Scientist: The target is a glutaredoxin arsenate reductase from Pseudomonadota. The site spans several strands and nearby helical and loop residues, and the binder is a 68-residue miniprotein with two helices.

Target: MNEPHSRNVLFLCTGNSARSVLAEATLNALSGGRFAAYSAGSHPAGRVNPYALELIDGNGWPTEGLRSKSWDEFAAPGAPEMHFIFTVCDAAAGEACPVWLGHPTTAHWGVPDPAAVDGSDVQKRRAFRDAYTALRRRIELFLALPLDKLDAARTRQELAAIPQRADAALQGLGTSQRASHAAGA

Starting binder: SSSDRYNSPAAYRRFGEMLLSAAGDFSAARRAQARRSGGSERDRRQNRENDRFARDLRRFAERLLARA

The predicted pose of the binder on its target:
Amino acid sequence: MNEPHSRNVLFLCTGNSARSVLAEATLNALSGGRFAAYSAGSHPAGRVNPYALELIDGNGWPTEGLRSKSWDEFAAPGAPEMHFIFTVCDAAAGEACPVWLGHPTTAHWGVPDPAAVDGSDVQKRRAFRDAYTALRRRIELFLALPLDKLDAARTRQELAAIPQRADAALQGLGTSQRASHAAGA
Amino acid sequence: SSSDRYNSPAAYRRFGEMLLSAAGDFSAARRAQARRSGGSERDRRQNRENDRFARDLRRFAERLLARA
Repeated sequence: MNEPHSRNVLFLCTGNSARSVLAEATLNALSGGRFAAYSAGSHPAGRVNPYALELIDGNGWPTEGLRSKSWDEFAAPGAPEMHFIFTVCDAAAGEACPVWLGHPTTAHWGVPDPAAVDGSDVQKRRAFRDAYTALRRRIELFLALPLDKLDAARTRQELAAIPQRADAALQGLGTSQRASHAAGA
Repeated sequence: SSSDRYNSPAAYRRFGEMLLSAAGDFSAARRAQARRSGGSERDRRQNRENDRFARDLRRFAERLLARA
């Protein structure tokens, strides 16, 4: 009676070549079949960024189905229906929007654009690893939500809070936060 | 609904409403970020790109709602 399993998630950004593709691949790899992830762009670059592909392949995840594509494909006949939509462009870490005013299953999860980094291959790989780490943390927190037990207002609040929680956790890695692991001790 | 996918007026309405909500979420995040921007050329370029994305997302949502 209560199984909203196999839910579809759409990640949006401008080019659909880096951040949204990383998010798509990551959620598909980590969800254990609970979600199917997709990505799209407003102005697709036309190909997936090679540094994104290198990273995804290096994790042992499939790359064959990843494409840079227009969000118009998700308005075409036969397109899968989306249950969650997350924008991942822009470096915004904060929000302030009242949770109430939107659809319960959308949020902005933006991270810095790794494709905007100029420099050596090492610097570019570092930028892509950083974007991936930030997106993976958002996705891990999402997968940990008890979505089947949350009402619409609570779902909205929890999804909106994820970027701040993810970013705070990443910032705190250098501090002594062992207490969270040793709480039962 | 003869396959894993379908298109119906109700489905277009739901998708369009979700896209409008996503546009609002993005715009709210932008307003919070803009309060700390210093007006550098990098910041101004980012703001123009963000304005364009917000506009495009809202327009896409409106196209979906028109098909509902």

Colleague: Every structure and binding effect we discuss is a computed prediction, not a measurement.

Scientist: The first candidate is L19Y+S21K+R30E, in the binder's first helix. L19 rests on target I85, and R30 grazes target D90. S21 sits against target G102, hydrogen-bonding to T106 and the backbone of H103. What happens?

Colleague: The combination is computed to be strongly unfavorable, and no reliable pose emerges. Tyrosine and lysine may crowd closely fitted positions, but the three effects cannot be separated.

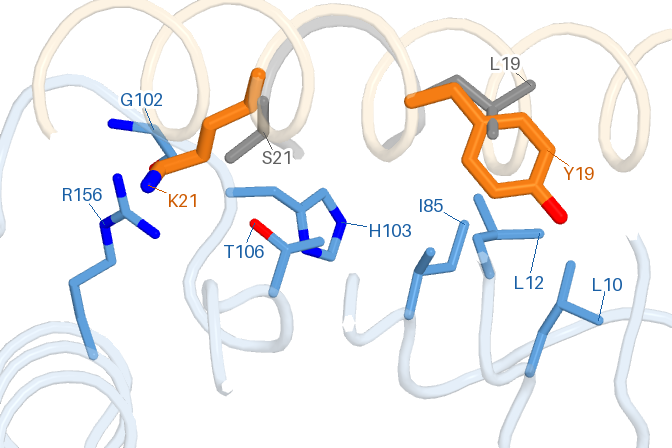
L19Y+S21K on the earlier pose near target I85, H103 and T106, with old side chains gray, new ones orange and target residues blue. Dashes in these pictures mark polar contacts in a single prediction; the text counts only contacts that most of the models share.

Scientist: What about N50F, in the second helix? The asparagine touches target D90 and hydrogen-bonds to it.

Colleague: The calculation favors it, making this the best design so far. Phenylalanine gives up the hydrogen bond but still lies against D90, perhaps covering more surface. N50F is carried forward.

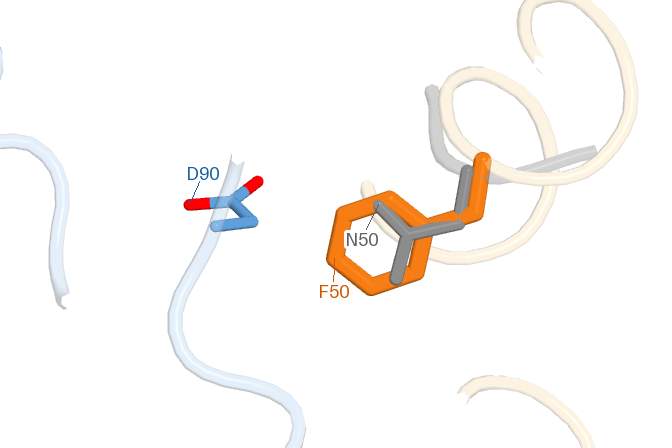
N50F beside target D90.

Scientist: Binder F53 nestles among target C13, T14, S42, W71, T87 and C89. How does F53L fare?

Colleague: It is predicted to destabilize the complex greatly. Leucine reaches only W71, and the salt bridge from binder D25 to target R156 also disappears. A smaller aliphatic side chain probably cannot fill the ring's pocket.

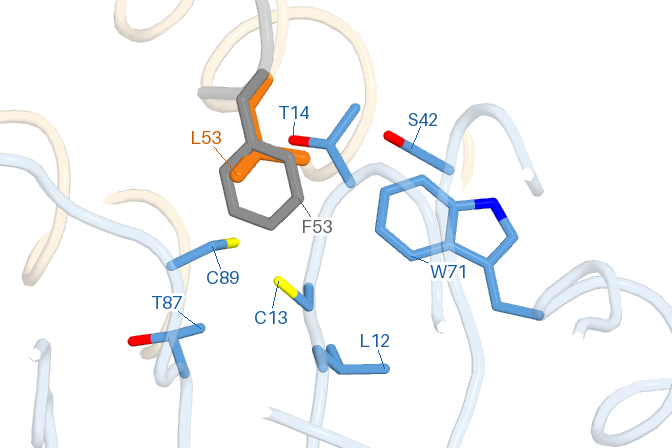
F53L among target C13, T14, S42, W71, T87 and C89.

Scientist: And F53Y, which keeps a ring in that same pocket?

Colleague: That is heavily disfavored by the calculation, which cannot place the binder with confidence. Tyrosine adds only a hydroxyl, so the pocket may lack room or a hydrogen-bond partner for it.

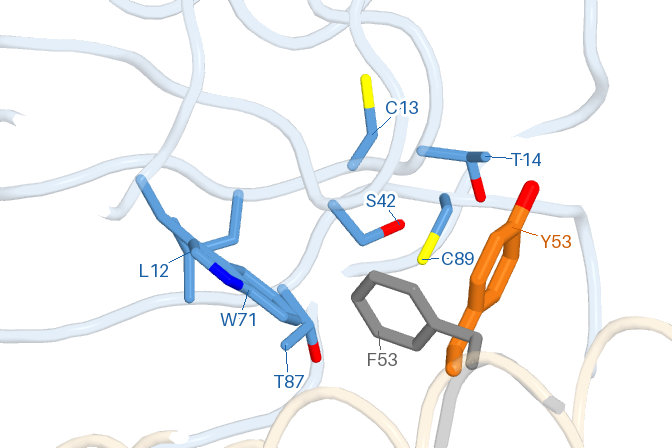
F53Y overlaid on the earlier pose, among target C13, S42, W71 and T87.

Scientist: Next is A22H+F60G+L64V. Binder A22 lightly touches target I85, T87 and T106. On the second helix, F60 covers target W71, D72 and A75, and L64 also meets A75.

Colleague: Together they are predicted to be highly deleterious, leaving no dependable pose. Histidine may be too large, while glycine removes an aromatic contact and tends to weaken helices. Any of the three could contribute.

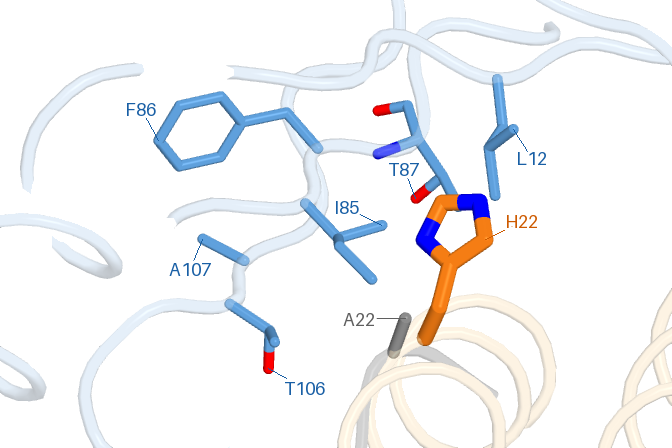
A22H on the earlier pose, near target I85, T87 and T106.

Scientist: Besides its salt bridge to target R156, binder D25 hydrogen-bonds to target T106 and the backbone of A107. What does D25R do?

Colleague: The computed effect is very unfavorable, and the binder's placement becomes uncertain. Arginine plausibly repels R156, and its long side chain cannot accept hydrogen bonds as aspartate does.

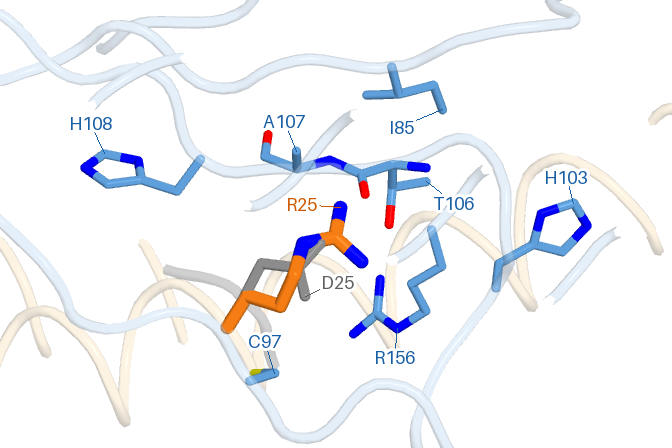
D25R on the earlier pose, with target T106, A107 and R156.

Scientist: Suppose S21Y alone replaces the serine tucked against target G102, H103 and T106?

Colleague: The calculation strongly disfavors it. Tyrosine lies against target L101, G102 and H103, but both of the serine's hydrogen bonds are gone. This spot seems to suit a small polar side chain.

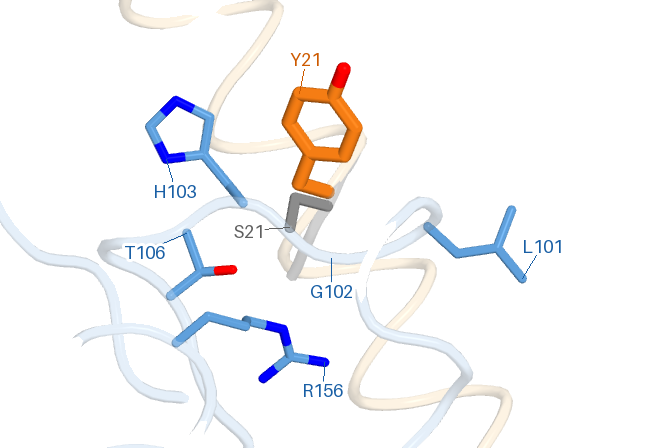
S21Y with target L101, G102, H103 and T106.

Scientist: How about S1V+S21D+F53V? Binder S1 has no consistent target contact, S21 makes those hydrogen bonds, and F53 occupies the pocket by target W71.

Colleague: This candidate is predicted to destabilize the complex severely, with no trustworthy pose. Valine probably underfills the pocket, and aspartate may be costly to bury, though neither effect is isolated.

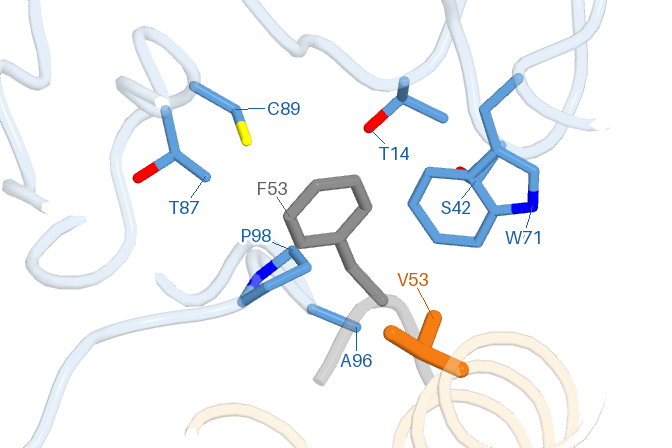
F53V with target T14, S42, W71, T87 and C89.

Scientist: Then M18Q+S21D+D25Q? Binder M18 lies across target M82, H83, F84, I85, H103 and T106, while S21 and D25 both hydrogen-bond to that threonine.

Colleague: The set is computed to be very unfavorable, and the pose shifts. Q18 trades its packing for a hydrogen bond to target T105, D21 merely touches target H103, and Q25 has no lasting contact. Losing methionine's nonpolar surface may matter, but its share is unclear.

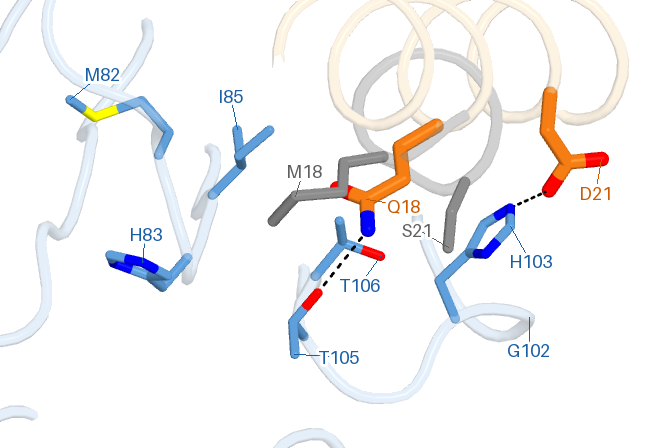
M18Q+S21D near target M82, I85, H103, T105 and T106.

Scientist: Consider D25H+D56A+L64F. Binder D25 engages target T106, A107 and R156, D56 hydrogen-bonds to target H43 and touches W71, and L64 meets target A75.

Colleague: The prediction is strongly deleterious. With no reliable pose, contacts cannot explain it, though lost polar interactions and added bulk are both plausible causes.

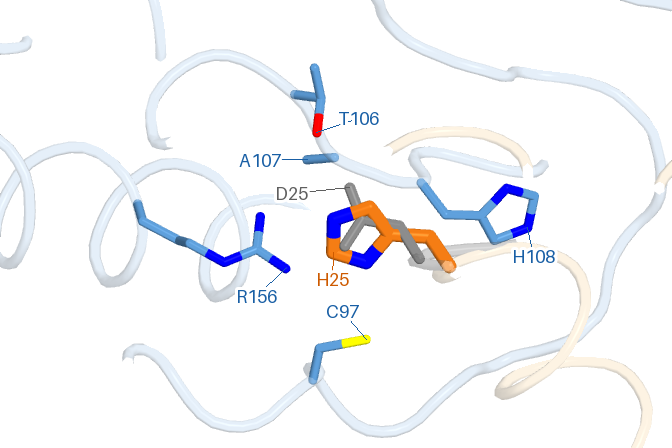
D25H superimposed on the earlier pose, near target T106, A107, H108 and R156.

Scientist: Binder Q46 only brushes target D90. What comes of Q46Y?

Colleague: It is predicted to be about neutral and is not kept. Tyrosine just grazes target A116, and binder R52 loses contact with target H43. Position 46 appears peripheral here.

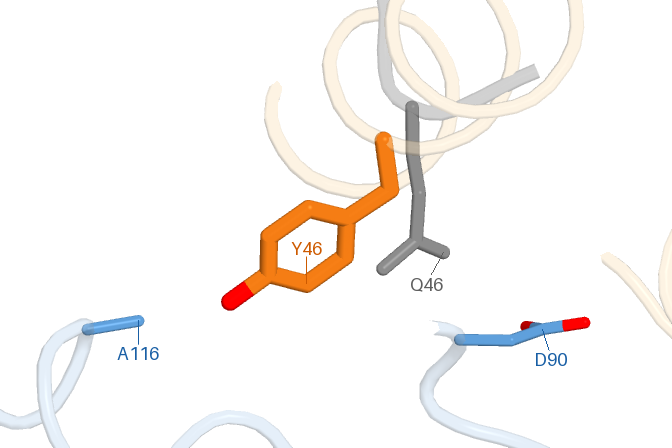
Q46Y with target D90 and A116.

Scientist: What about Y6M, in the binder's N-terminal loop? Y6 contacts target E81 in the starting design, but has no steady partner in the best design so far.

Colleague: It is predicted to stabilize the complex, and is carried forward with N50F. M6 lies against target A79 and E81 and makes backbone-to-backbone hydrogen bonds with G78 and A79. Binder D4 also gains hydrogen bonds to target H83 and the E81 backbone, despite approaching E81's like charge. Methionine may let the whole loop settle closer.

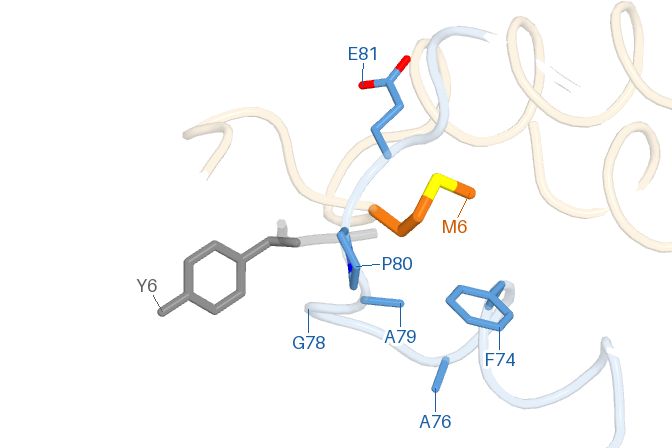
Y6M near target G78, A79 and E81, with the old binder laid onto the new pose.

Scientist: And M18W, where methionine covers target M82 through I85, H103 and T106?

Colleague: That is sharply disfavored by the calculation. Tryptophan keeps those partners and adds T105, but the pose shifts. Despite new contacts elsewhere, binder F15, L19 and S21 lose their packing against target L10, I85 and G102, respectively. The bulky ring probably pries the first helix out of position.

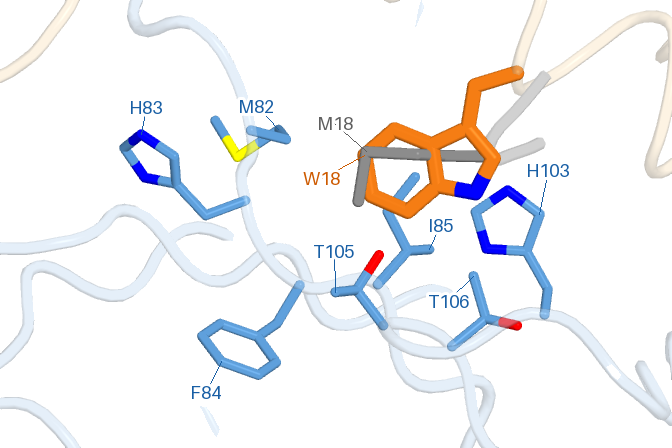
M18W among target M82, H83, F84, I85, H103, T105 and T106.

Scientist: Take D25Q+R30A+F50N. Binder D25 still engages target T106, A107 and R156, R30 has no persistent contact, and F50 touches target D90 and A91.

Colleague: This is predicted to be beneficial and becomes the best design so far. Q25 loses the salt bridge but hydrogen-bonds to target T106 and the backbones of T106 and A107. A30 grazes target A91, and the restored N50 rests against it. Glutamine's amide both donates and accepts hydrogen bonds, which may suit this strand, although it makes none alongside M18Q+S21D. No single substitution can take the credit, particularly since N50F alone is computed to be favorable in the starting design.

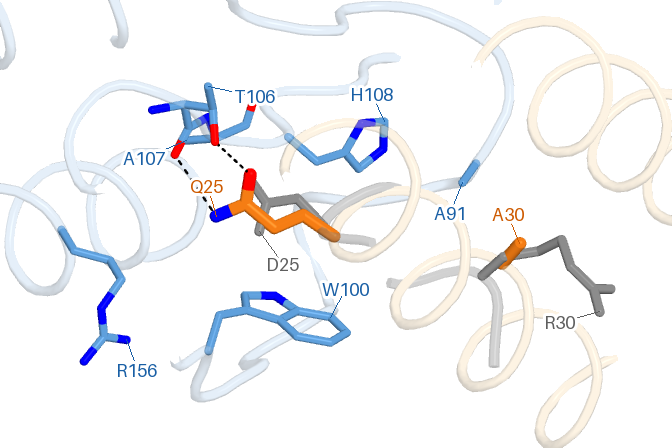
D25Q+R30A with target A91, T106, A107 and R156.

Scientist: What of S21E+F53H+L64V? Binder S21 bonds to target H103 and T106, F53 fills the pocket by target W71, and L64 touches target A75.

Colleague: A large destabilization of the complex is predicted, and no pose is convincing. Glutamate may be too long and histidine too polar, consistent with other candidates at those positions, but their effects are entangled.

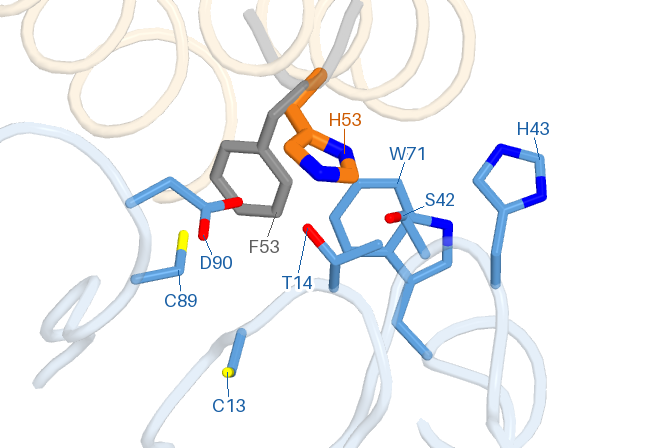
F53H on the earlier pose, among target C13, T14, S42, W71 and C89.

Scientist: Which design is best overall?

Colleague: The one carrying Y6M+D25Q+R30A, with asparagine back at position 50. It is computed to be far more favorable than the start, with a confidently modelled interface.

Final binder: SSSDRMNSPAAYRRFGEMLLSAAGQFSAAARAQARRSGGSERDRRQNRENDRFARDLRRFAERLLARA

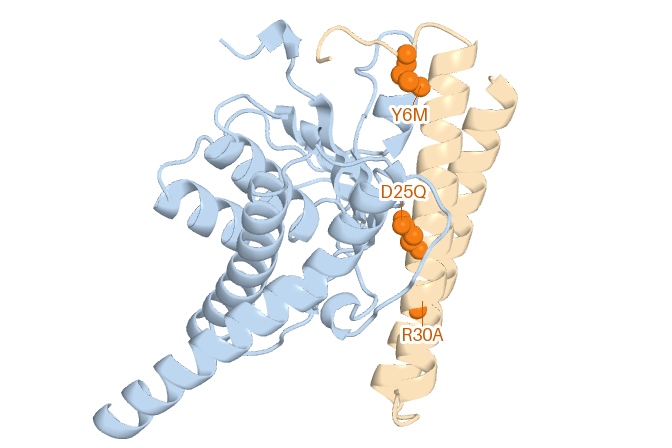
The final complex, with the target pale blue, the binder pale orange and side chains that differ from the start as orange spheres.

Scientist: So what does this target want from a binder?

Colleague: The predictions favor phenylalanine at binder position 53, in the pocket by target W71, and methionine at 18, across target M82 to I85. Binder F15, L19 and F60 add nonpolar packing, though none is varied alone. They favor a small hydrogen-bonding serine at 21, aspartate or, in the final combination, glutamine at 25 facing target T106 and A107, and methionine at 6 beside the target's G78 to E81 loop. They disfavor leucine or tyrosine at 53, bulky rings at 18 and 21, and arginine at 25.